The target is the molybdopterin synthase sulfur carrier subunit from Chlorobiales.

Target sequence: MVKVTVKFFAVGRDITGSDELMLELPEGTTAGEVLIQVKQRYPAFEKVAALLVAVNLDYADTATVLYDGDELAVIPPVSGG

Starting antibody Fv, with each chain numbered sequentially: VH: EVKLVESGGGLVKPGGSLKLSCAASGFNLLYYRMSWVRQTPEKRLEWVATILVDVLYMYSLDSVKGRFTFFRDNARNTLYLQMSSLRSEDTAMYFCSRGDTGTGFLYWGQGTLVTVSS VL: DVLMTQTPLSLPVGLGDQASISCRSSQSLVDRRGIRKLEWYLQKPGQSPKLLIYKASNRASGVPDRFSGSGSGTDFTLKISRVEAEDLGVYYCFQRHTKSSTFGGGTKLEIK

Backbone model:
């Protein structure tokens, strides 16, 4: 299991009610799989236009594998927010 | 063409305030990791802050926390640095920079000089 | 903070010579993905710094292949295989491994 901090901004904070969420995930979990889990927990994200992800302050694609201690930022469109 | 232009530097007394601007052209600064880096008179480089999404997803040098405030104007595509409680150790050439994925500081402006002297 | 120590502080060279600059960090710069979070910058006189190398060994766009970066863990090296006049200036290493990112003190490359 790996521990990943998921960070929320703008409309993402409004949806989740929080700045962040700590997840314990199986080894090999990708950023895209975490987005799926987040959207399942908070269905309001389905109404948000394309979300971007960043891992440890670098923009990343959804295939990026997450490791213990990683910080995953879920970034909504800012001009749309 | 990616271009960054810093402005707002000048001479200020200790304890004073100054507002720096970083005007971006050729890209939307909102979608890029932006940073401030300063160079002291001794030619040492010092990272000051990195901003990824908005001011709530950023990190800064501990010695400037509480004194430097970072914000942006999306309509003007401009990043700002509001400095207050300035100290002589803040004297430097201030650069803004855009980082792409995997790099720290890929594009740099020409810098703006801040001098804090009594 | 991660301490970055560059050696030498000044490196006089002849044109066409090989140059080698060392950067040592107070802790490993290798992340859990095996990525070496070490960069090299050159600042030519009167100019802004310019990225040369990222991820310890990847040349930035437009950087000649006479520049090469190597190393891992806490020890990193920048080599210039044949120094040209345009290579003169101050070289800085930089770590992005920690949130409080830090530069080395610089190495001035100058003509003998």
């Amino acid at each position: 299991m790996v521990k990943v901090t998921v960070k929320f901004f703008a409309v993402g904070r409004d949806i989740t009610g929080s700045d962040e969420l700590m997840l314990e995930l199986p080894e090999g979990t990708t950023a895209g799989e975490v987005l799926i889990q987040v959207k399942q927990r908070y269905p309001a994200f389905e109404k948000v236009a394309a979300l971007l992800v960043a891992v440890n302050l670098d923009y990343a694609d959804t295939a990026t594998v997450l490791y213990d201690g990683d910080e995953l930022a879920v970034i909504p469109p800012v001009s749309g927010g | 063409e990616v271009k960054l232009v810093e402005s707002g530097g000048g001479l200020v007394k200790p304890g004073g305030s100054l507002k720096l601007s970083c005007a971006a052209s050729g890209f939307n600064l909102l979608y890029y990791r932006m940073s401030w880096v300063r160079q002291t008179p001794e030619k040492r480089l010092e990272w000051v802050a990195t901003i990824l999404v908005d001011v709530l997803y950023m990190y800064s040098l501990d010695s400037v926390k509480g004194r430097f405030t970072f914000f942006r104007d999306n309509a003007r595509n401009t990043l700002y640095l509001q400095m207050s409680s300035l100290r002589s150790e803040d004297t430097a050439m201030y650069f803004c920079s855009r980082g792409d994925t995997g790099t720290g500081f890929l594009y740099w402006g020409q810098g703006t000089l801040v001098t804090v002297s009594s | 903070d991660v301490l970055m120590t560059q050696t030498p502080l000044s490196l006089p060279v002849g044109l066409g010579d090989q140059a080698s600059i060392s950067c040592r960090s107070s802790q490993s710069l290798v992340d859990r993905r095996g990525i070496r979070k070490l960069e090299w910058y050159l600042q030519k006189p009167g100019q802004s710094p310019k990225l040369l190398i990222y991820k310890a060994s990847n040349r930035a766009s437009g950087v000649p292949d006479r520049f090469s970066g190597s190393g891992s863990g806490t020890d990193f090296t920048l080599k210039i295989s044949r120094v040209e006049a345009e290579d003169l200036g101050v070289y800085y290493c930089f770590q992005r491994h920690t949130k409080s990112s830090t530069f080395g003190g610089g190495t001035k490359l100058e003509i003998k």

Nothing here has been measured: the structures and the effects on binding are all computed predictions.

The first mutant is heavy Y57E, in CDR-H2. The tyrosine lies against target K7, F9, L57 and A73 and hydrogen-bonds to E71. The predicted consequence is a loss of binding relative to the starting design, our initial reference. The complex cannot be modeled reliably, but glutamate probably fails to cover this largely nonpolar patch and brings a negative charge close to target E71.

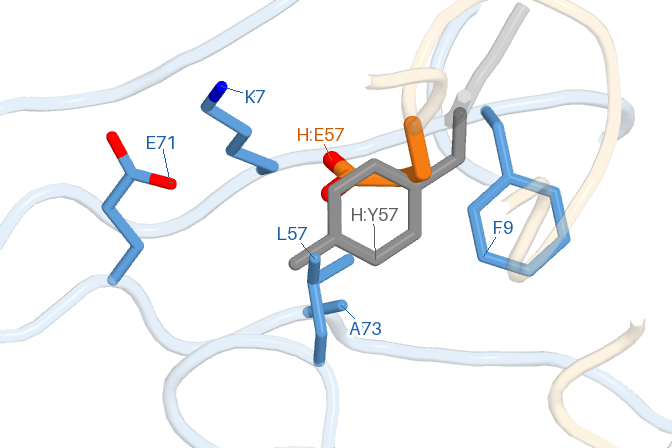
Heavy Y57E with target K7, F9, L57, E71 and A73, showing the old side chain in gray, the new one in orange and the target's residues in blue. Only one of the repeated predictions is pictured each time, with dashes for its possible hydrogen bonds; the text counts only contacts that most of the models share.

Heavy R33L, in CDR-H1, replaces an arginine that forms a salt bridge with target D58 and a hydrogen bond to the backbone of target L57. The calculation suggests poorer binding. Leucine rests against target L57, D58 and Y59, while heavy L52 gains target I75 and heavy Y57 loses target A73. The new packing apparently falls short of repaying the lost polar bonds.

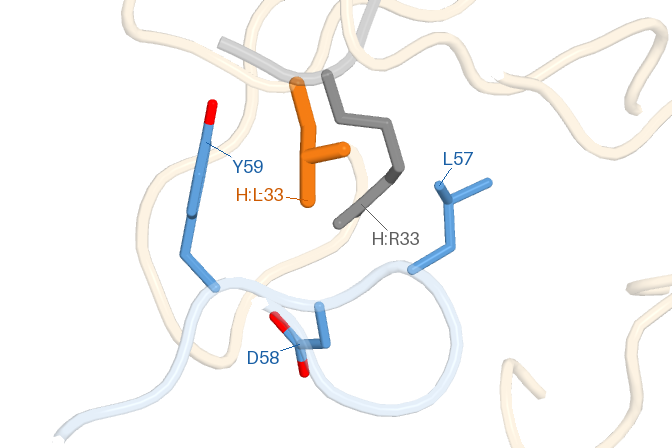
Heavy R33L with target L57, D58 and Y59.

Next come heavy V53L and T101V together. The valine touches target I75, and the threonine, in CDR-H3, hydrogen-bonds to the backbone of target Y59. The model suggests that the pair loosens binding, and it offers no dependable pose. Leucine may crowd its site, and valine lacks threonine's hydroxyl, but we cannot separate the two effects.

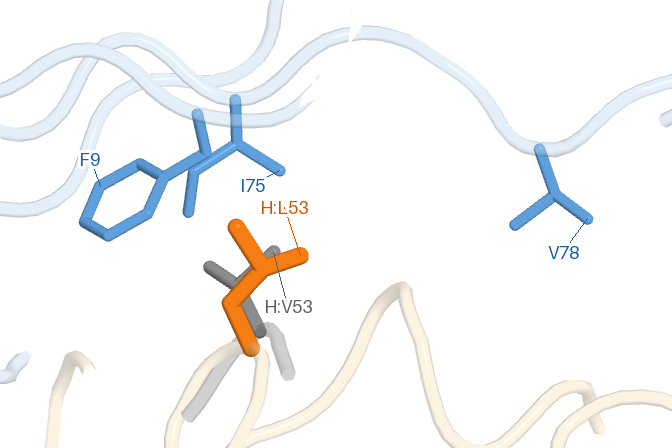
Heavy V53L with target F9, I75 and V78.

Heavy Y32N and L52N change a tyrosine that only grazes target Y59 and a leucine that sits against target L57 and Y59. These substitutions should make binding much weaker. The placement of the antibody becomes uncertain. Putting a polar amide against two hydrophobic target side chains makes L52N the natural suspect, although Y32N may contribute.

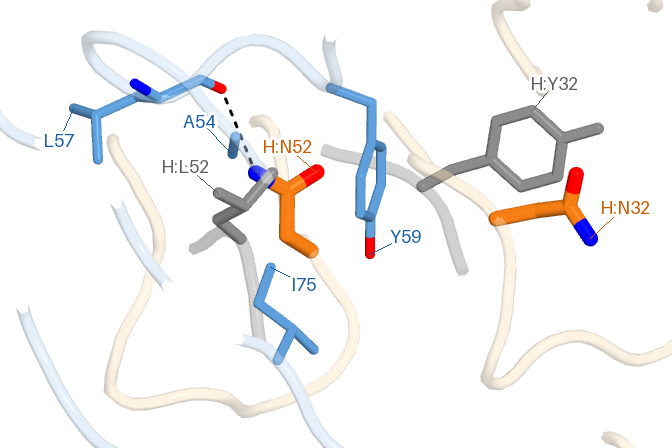
Heavy L52N and Y32N with target A54, L57, Y59 and I75.

Heavy L52F alters the same leucine, along with light R32Y, where the CDR-L1 arginine leans on target Y67 and hydrogen-bonds to the backbone of target D68. Against the reference, this mutant is predicted to be worse. Again there is no trustworthy pose to inspect. Phenylalanine could be too bulky for the leucine's site, or the light-chain tyrosine could be responsible.

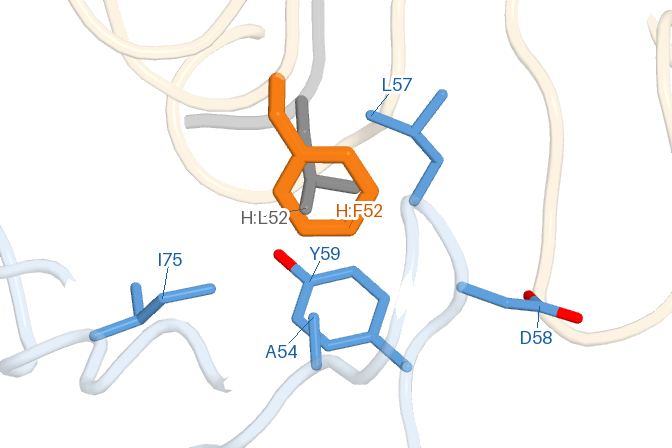
Heavy L52F with target A54, L57, D58, Y59 and I75.

Heavy L30F and R33F replace a leucine touching target V78 and the arginine that holds target D58 and the L57 backbone. Binding is predicted to stay about the same, and the reference is retained. Heavy F30 still meets target V78, while heavy F33 spreads over target A54, L57, D58 and Y59 and makes a backbone hydrogen bond to Y59, as does heavy G99. Heavy L52 trades target L57 and Y59 for I75. The ring may compensate for the salt bridge better than leucine does, though L30F could be helping.

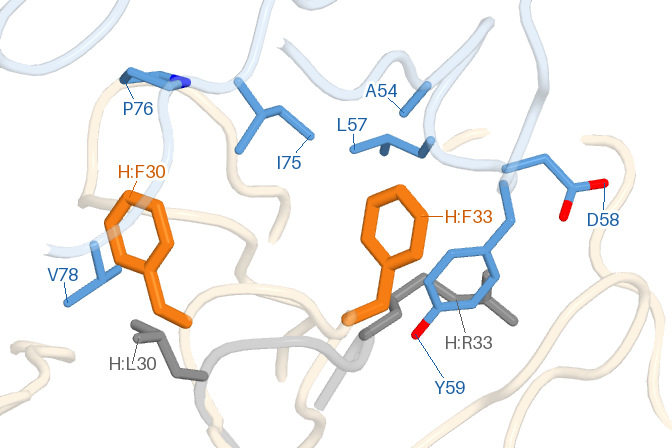
Heavy R33F and L30F with target A54, L57, D58, Y59, I75, P76 and V78.

Heavy Y59Q comes with light R32G. The tyrosine contacts target L57 and hydrogen-bonds to target E71, and the arginine engages target Y67 and D68. Here the predicted consequence is a gain, and this mutant becomes the reference. Glutamine keeps the L57 contact without the E71 bond, the glycine's backbone hydrogen-bonds to target Y67, and heavy Y31 reaches target V78. Smaller side chains may let the loops settle more comfortably, but neither substitution can be credited alone.

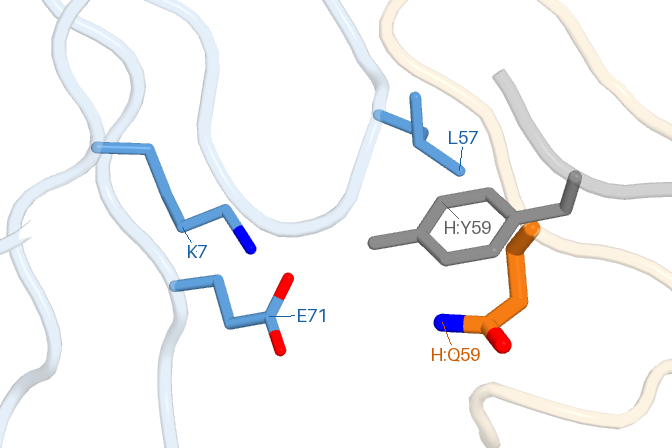
Heavy Y59Q with target K7, L57 and E71.

Light R33G removes the neighboring arginine. It began with a salt bridge to target D70, but in the current reference it merely brushes target T64, V65 and Y67. The calculation suggests better binding, so the substitution is carried forward. Glycine hardly meets target Y67, and heavy V55 gains target I75, while the heavy Q59 contact with target L57 and the light G32 hydrogen bond disappear. A long, charged side chain without a firm partner plausibly costs more than it contributes.

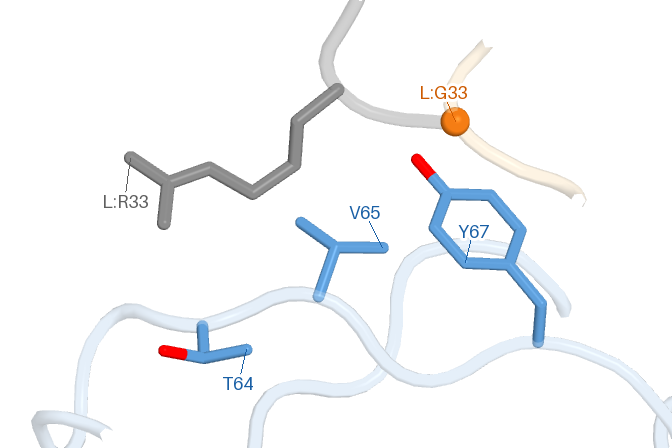
Light R33G with target T64, V65 and Y67.

Heavy T50S and Y57H change a threonine at the fringe of target L57 and the tyrosine spanning target K7, F9, L57, A73 and E71. The modeled complex suggests that they loosen binding. Serine stays marginal, and histidine keeps target F9, L57 and the E71 bond but gives up K7 and A73. Light K99 also loses its salt bridge to target E71. Despite small gains by heavy R33, Q59 and T101, the smaller ring probably leaves too much of the patch uncovered.

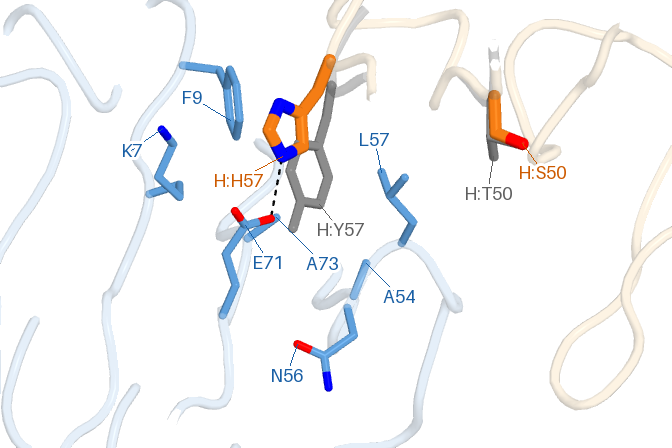
Heavy Y57H and T50S with target K7, F9, A54, N56, L57, E71 and A73.

Heavy R33K and Y57L alter the arginine paired with target D58 and that same tyrosine. Together they should make binding much weaker. Lysine preserves the salt bridge, and leucine touches target F9, L57, A73 and I75 but cannot hydrogen-bond to E71. Nearby, heavy D54 loses target V78, and heavy V55 loses target F9 and I75. Hydrophobicity alone seems insufficient at heavy 57, although the lysine may share the blame.

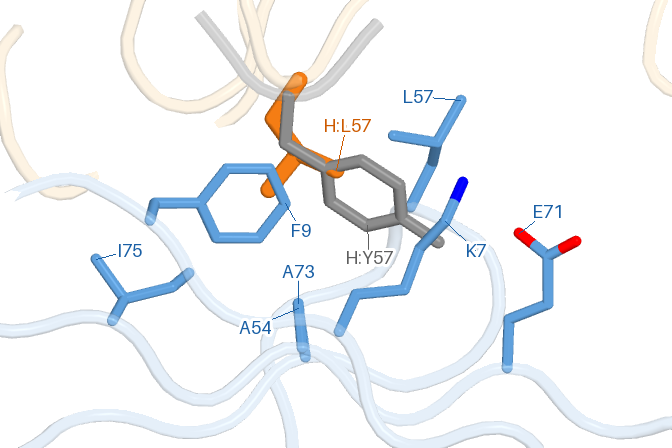
Heavy Y57L with target K7, F9, A54, L57, E71, A73 and I75.

Heavy Y31G and F105M involve a tyrosine that now just skims target Y59 and a CDR-H3 phenylalanine with no consistent target contact. This mutant is predicted to be better than the reference and takes its place. Neither new residue makes a substantial contact. Instead, heavy L52 gains target D58 and heavy D54 gains target Y59 and I75, while light R96 loses its salt bridge to target D58. The benefit looks indirect, perhaps a closer seating of CDR-H2, and could come from either substitution.

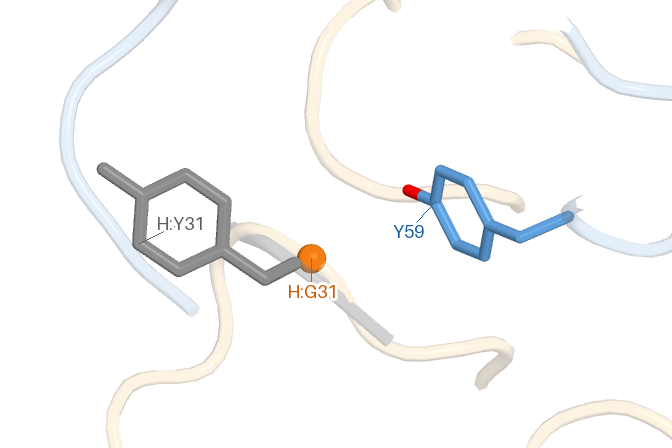
Heavy Y31G with target Y59.

Heavy M58Y and light G32I replace residues that lie at the edges of target L57 and Y67, respectively. They are predicted to weaken binding. The tyrosine remains peripheral, the isoleucine settles against target Y67, and heavy T101 gains a bond to the target Y59 backbone. However, heavy L52 loses target D58, and heavy Y57 loses target A54 and a hydrogen bond to the L57 backbone. Added bulk at the rim may be unseating the center.

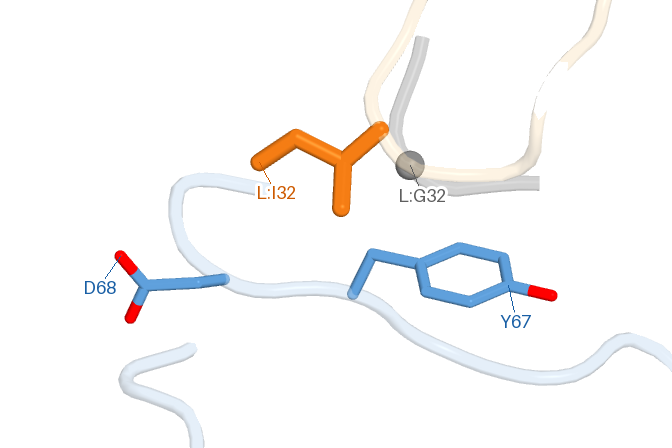
Light G32I with target Y67 and D68.

Heavy L52A shortens the leucine that now lies across target L57, D58 and Y59. The predicted consequence is a large loss of binding. Alanine scarcely reaches target L57, and the antibody shifts. Light K37 and R96 form salt bridges with target D58, but heavy D54 loses target Y59 and I75, and heavy V55 also loses I75. This single substitution argues that the leucine supports the whole of CDR-H2, and that extra salt bridges do not replace it.

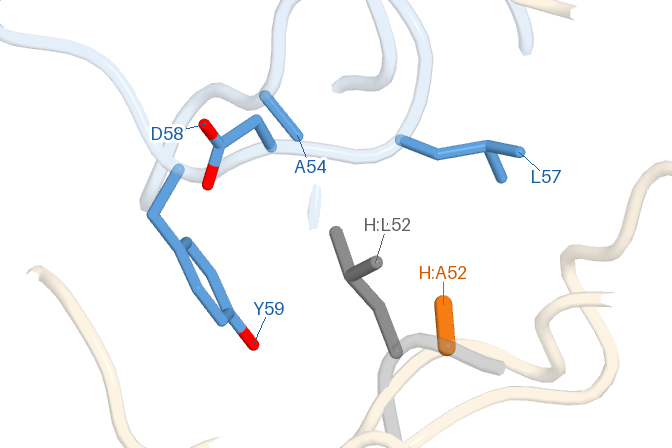
Heavy L52A with target A54, L57, D58 and Y59.

Heavy Y57H is now made alone. In this reference the tyrosine contacts target F9, A54, L57, E71 and A73, with hydrogen bonds to E71 and the L57 backbone. The calculation suggests far poorer binding. Histidine retains only target F9 and L57, while heavy L52 loses target D58 and heavy D54 loses its packing against target Y59 and I75. An aromatic ring is apparently not enough without tyrosine's reach and hydroxyl.

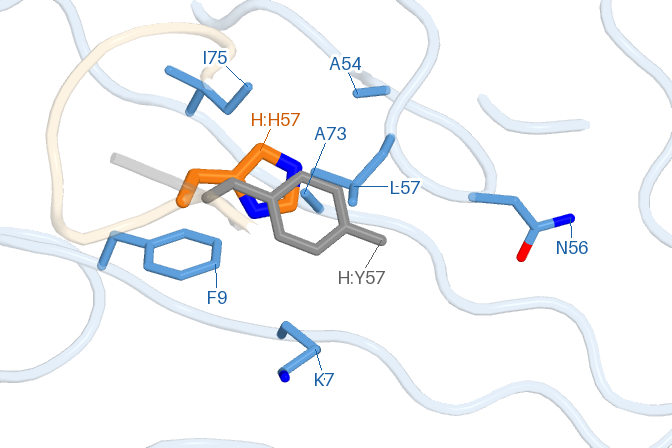
Heavy Y57H with target K7, F9, A54, N56, L57, A73 and I75.

Heavy Y57V changes that extensively engaged tyrosine alongside light G33M, where the glycine is only just in reach of target Y67. The modeled complex suggests that the pair greatly loosens binding. Valine holds only target F9 and L57, methionine finds target D61, A63 and T64, and the antibody moves. Heavy Q59 picks up a bond to target E71, but heavy D54 lets go of target Y59. Losing the tyrosine is the likely cause, though the methionine may encourage the shift.

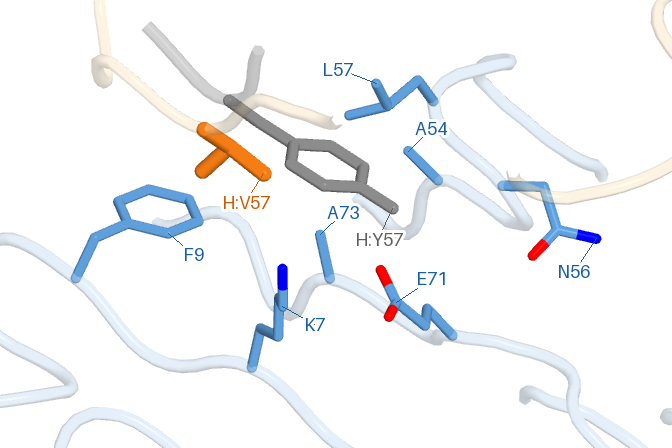
Heavy Y57V with target K7, F9, A54, N56, L57, E71 and A73.

Heavy M58F and light K99V replace the methionine bordering target L57 and the CDR-L3 lysine that forms a salt bridge with target E71. They should make binding weaker. Phenylalanine adds little, and valine finds no stable partner. Heavy L52 again loses target D58, and heavy Y57 loses target A54 and its L57 backbone bond. The missing salt bridge is one plausible cause, but the same central losses accompany M58Y, so an aromatic at heavy 58 may also hurt.

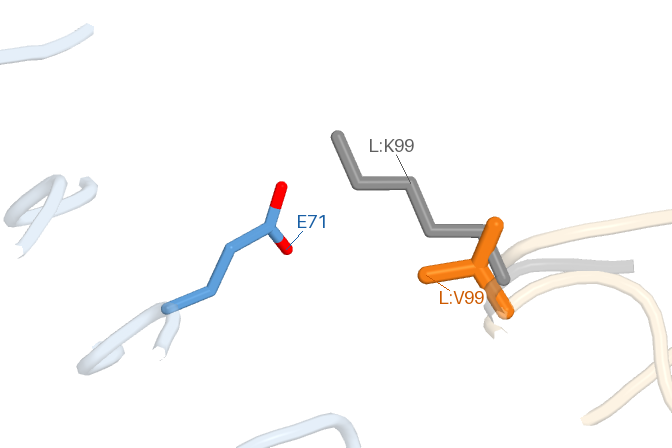
Light K99V with target E71.

Heavy L52I and G102A change the leucine on target L57, D58 and Y59 and a glycine whose backbone hydrogen-bonds to target D58. The mutant is predicted to be worse than the reference. Isoleucine keeps the leucine's partners, whereas alanine loses the hydrogen bond. Light R96 regains target D58, and light K99 adds packing against target E71. The methyl group may disturb CDR-H3, though isoleucine's different branching could matter too.

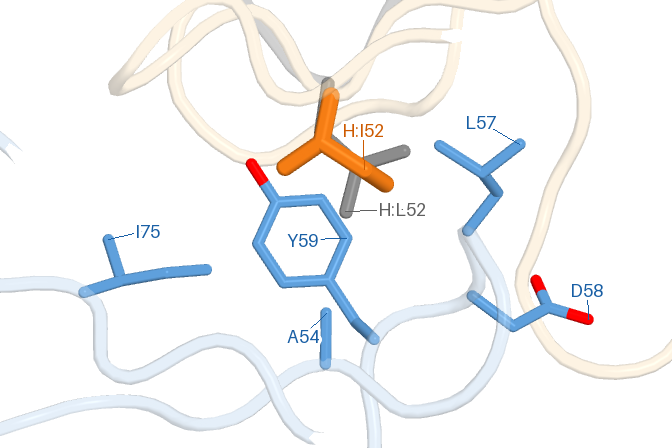
Heavy L52I with target A54, L57, D58, Y59 and I75.

Heavy D54I and Q59I replace an aspartate that hydrogen-bonds to target Y59 and nestles against Y59, I75 and V78, and a glutamine touching target L57. They are predicted to weaken binding. Heavy I54 keeps only target V78, heavy I59 still meets target L57, and heavy L52 and Y57 both shed contacts. The aspartate's hydrogen bond may position the loop in a way that a greasier side chain cannot, although this mutant does not isolate it.

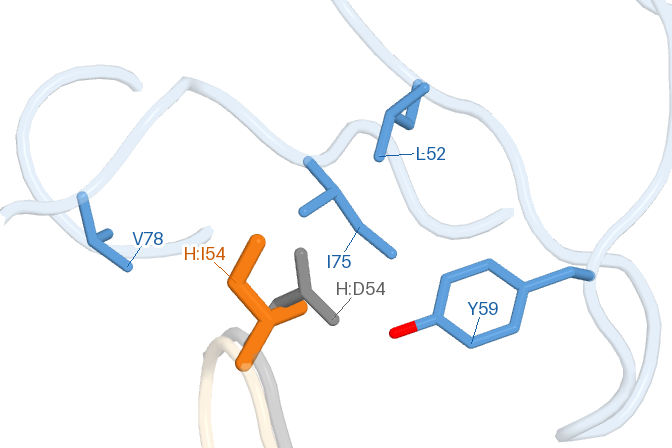
Heavy D54I with target L52, Y59, I75 and V78.

The best design overall therefore carries heavy Y31G, Y59Q and F105M with light R32G and R33G. It is predicted to bind far better than the starting antibody, with a confidently modeled interface.

Final sequence: VH: EVKLVESGGGLVKPGGSLKLSCAASGFNLLGYRMSWVRQTPEKRLEWVATILVDVLYMQSLDSVKGRFTFFRDNARNTLYLQMSSLRSEDTAMYFCSRGDTGTGMLYWGQGTLVTVSS VL: DVLMTQTPLSLPVGLGDQASISCRSSQSLVDGGGIRKLEWYLQKPGQSPKLLIYKASNRASGVPDRFSGSGSGTDFTLKISRVEAEDLGVYYCFQRHTKSSTFGGGTKLEIK

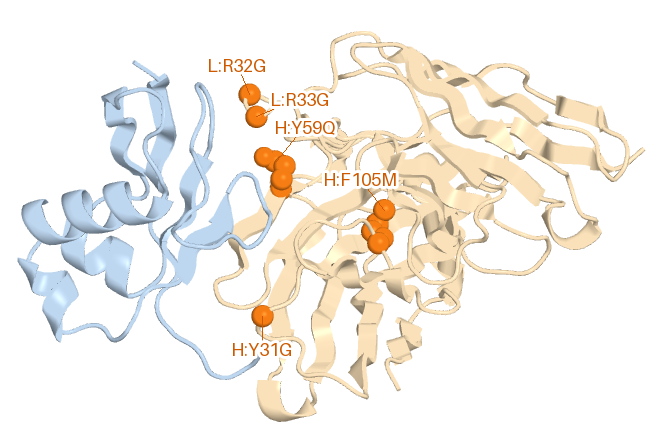
The whole final complex, with the target in pale blue, the binder in pale orange and the side chains that differ from the start as orange spheres.

For this target, the predictions favor a binder that seats CDR-H2 on the L57–Y59 loop and the neighboring nonpolar surface of F9, A54, A73 and I75. Heavy 57 wants tyrosine, which combines broad packing with hydrogen bonds to target E71 and the L57 backbone. Heavy 52 does best as leucine, filling the space beside target L57 and Y59. Heavy D54 supplies a hydrogen bond to target Y59, and heavy V55 covers target F9 and I75.

Around that center, the models favor positive partners for the target's acids, heavy R33 for D58 and light K99 for E71, though phenylalanine at heavy 33 is tolerated alongside L30F. Glycine at heavy 102 offers another bond to target D58. At the rim, the preferred design has glycines at heavy 31 and light 32 and 33, with only light R33G tested alone. The predictions argue against shrinking heavy 52 or 57, making either more polar, or gaining peripheral contacts at the expense of the CDR-H2 fit.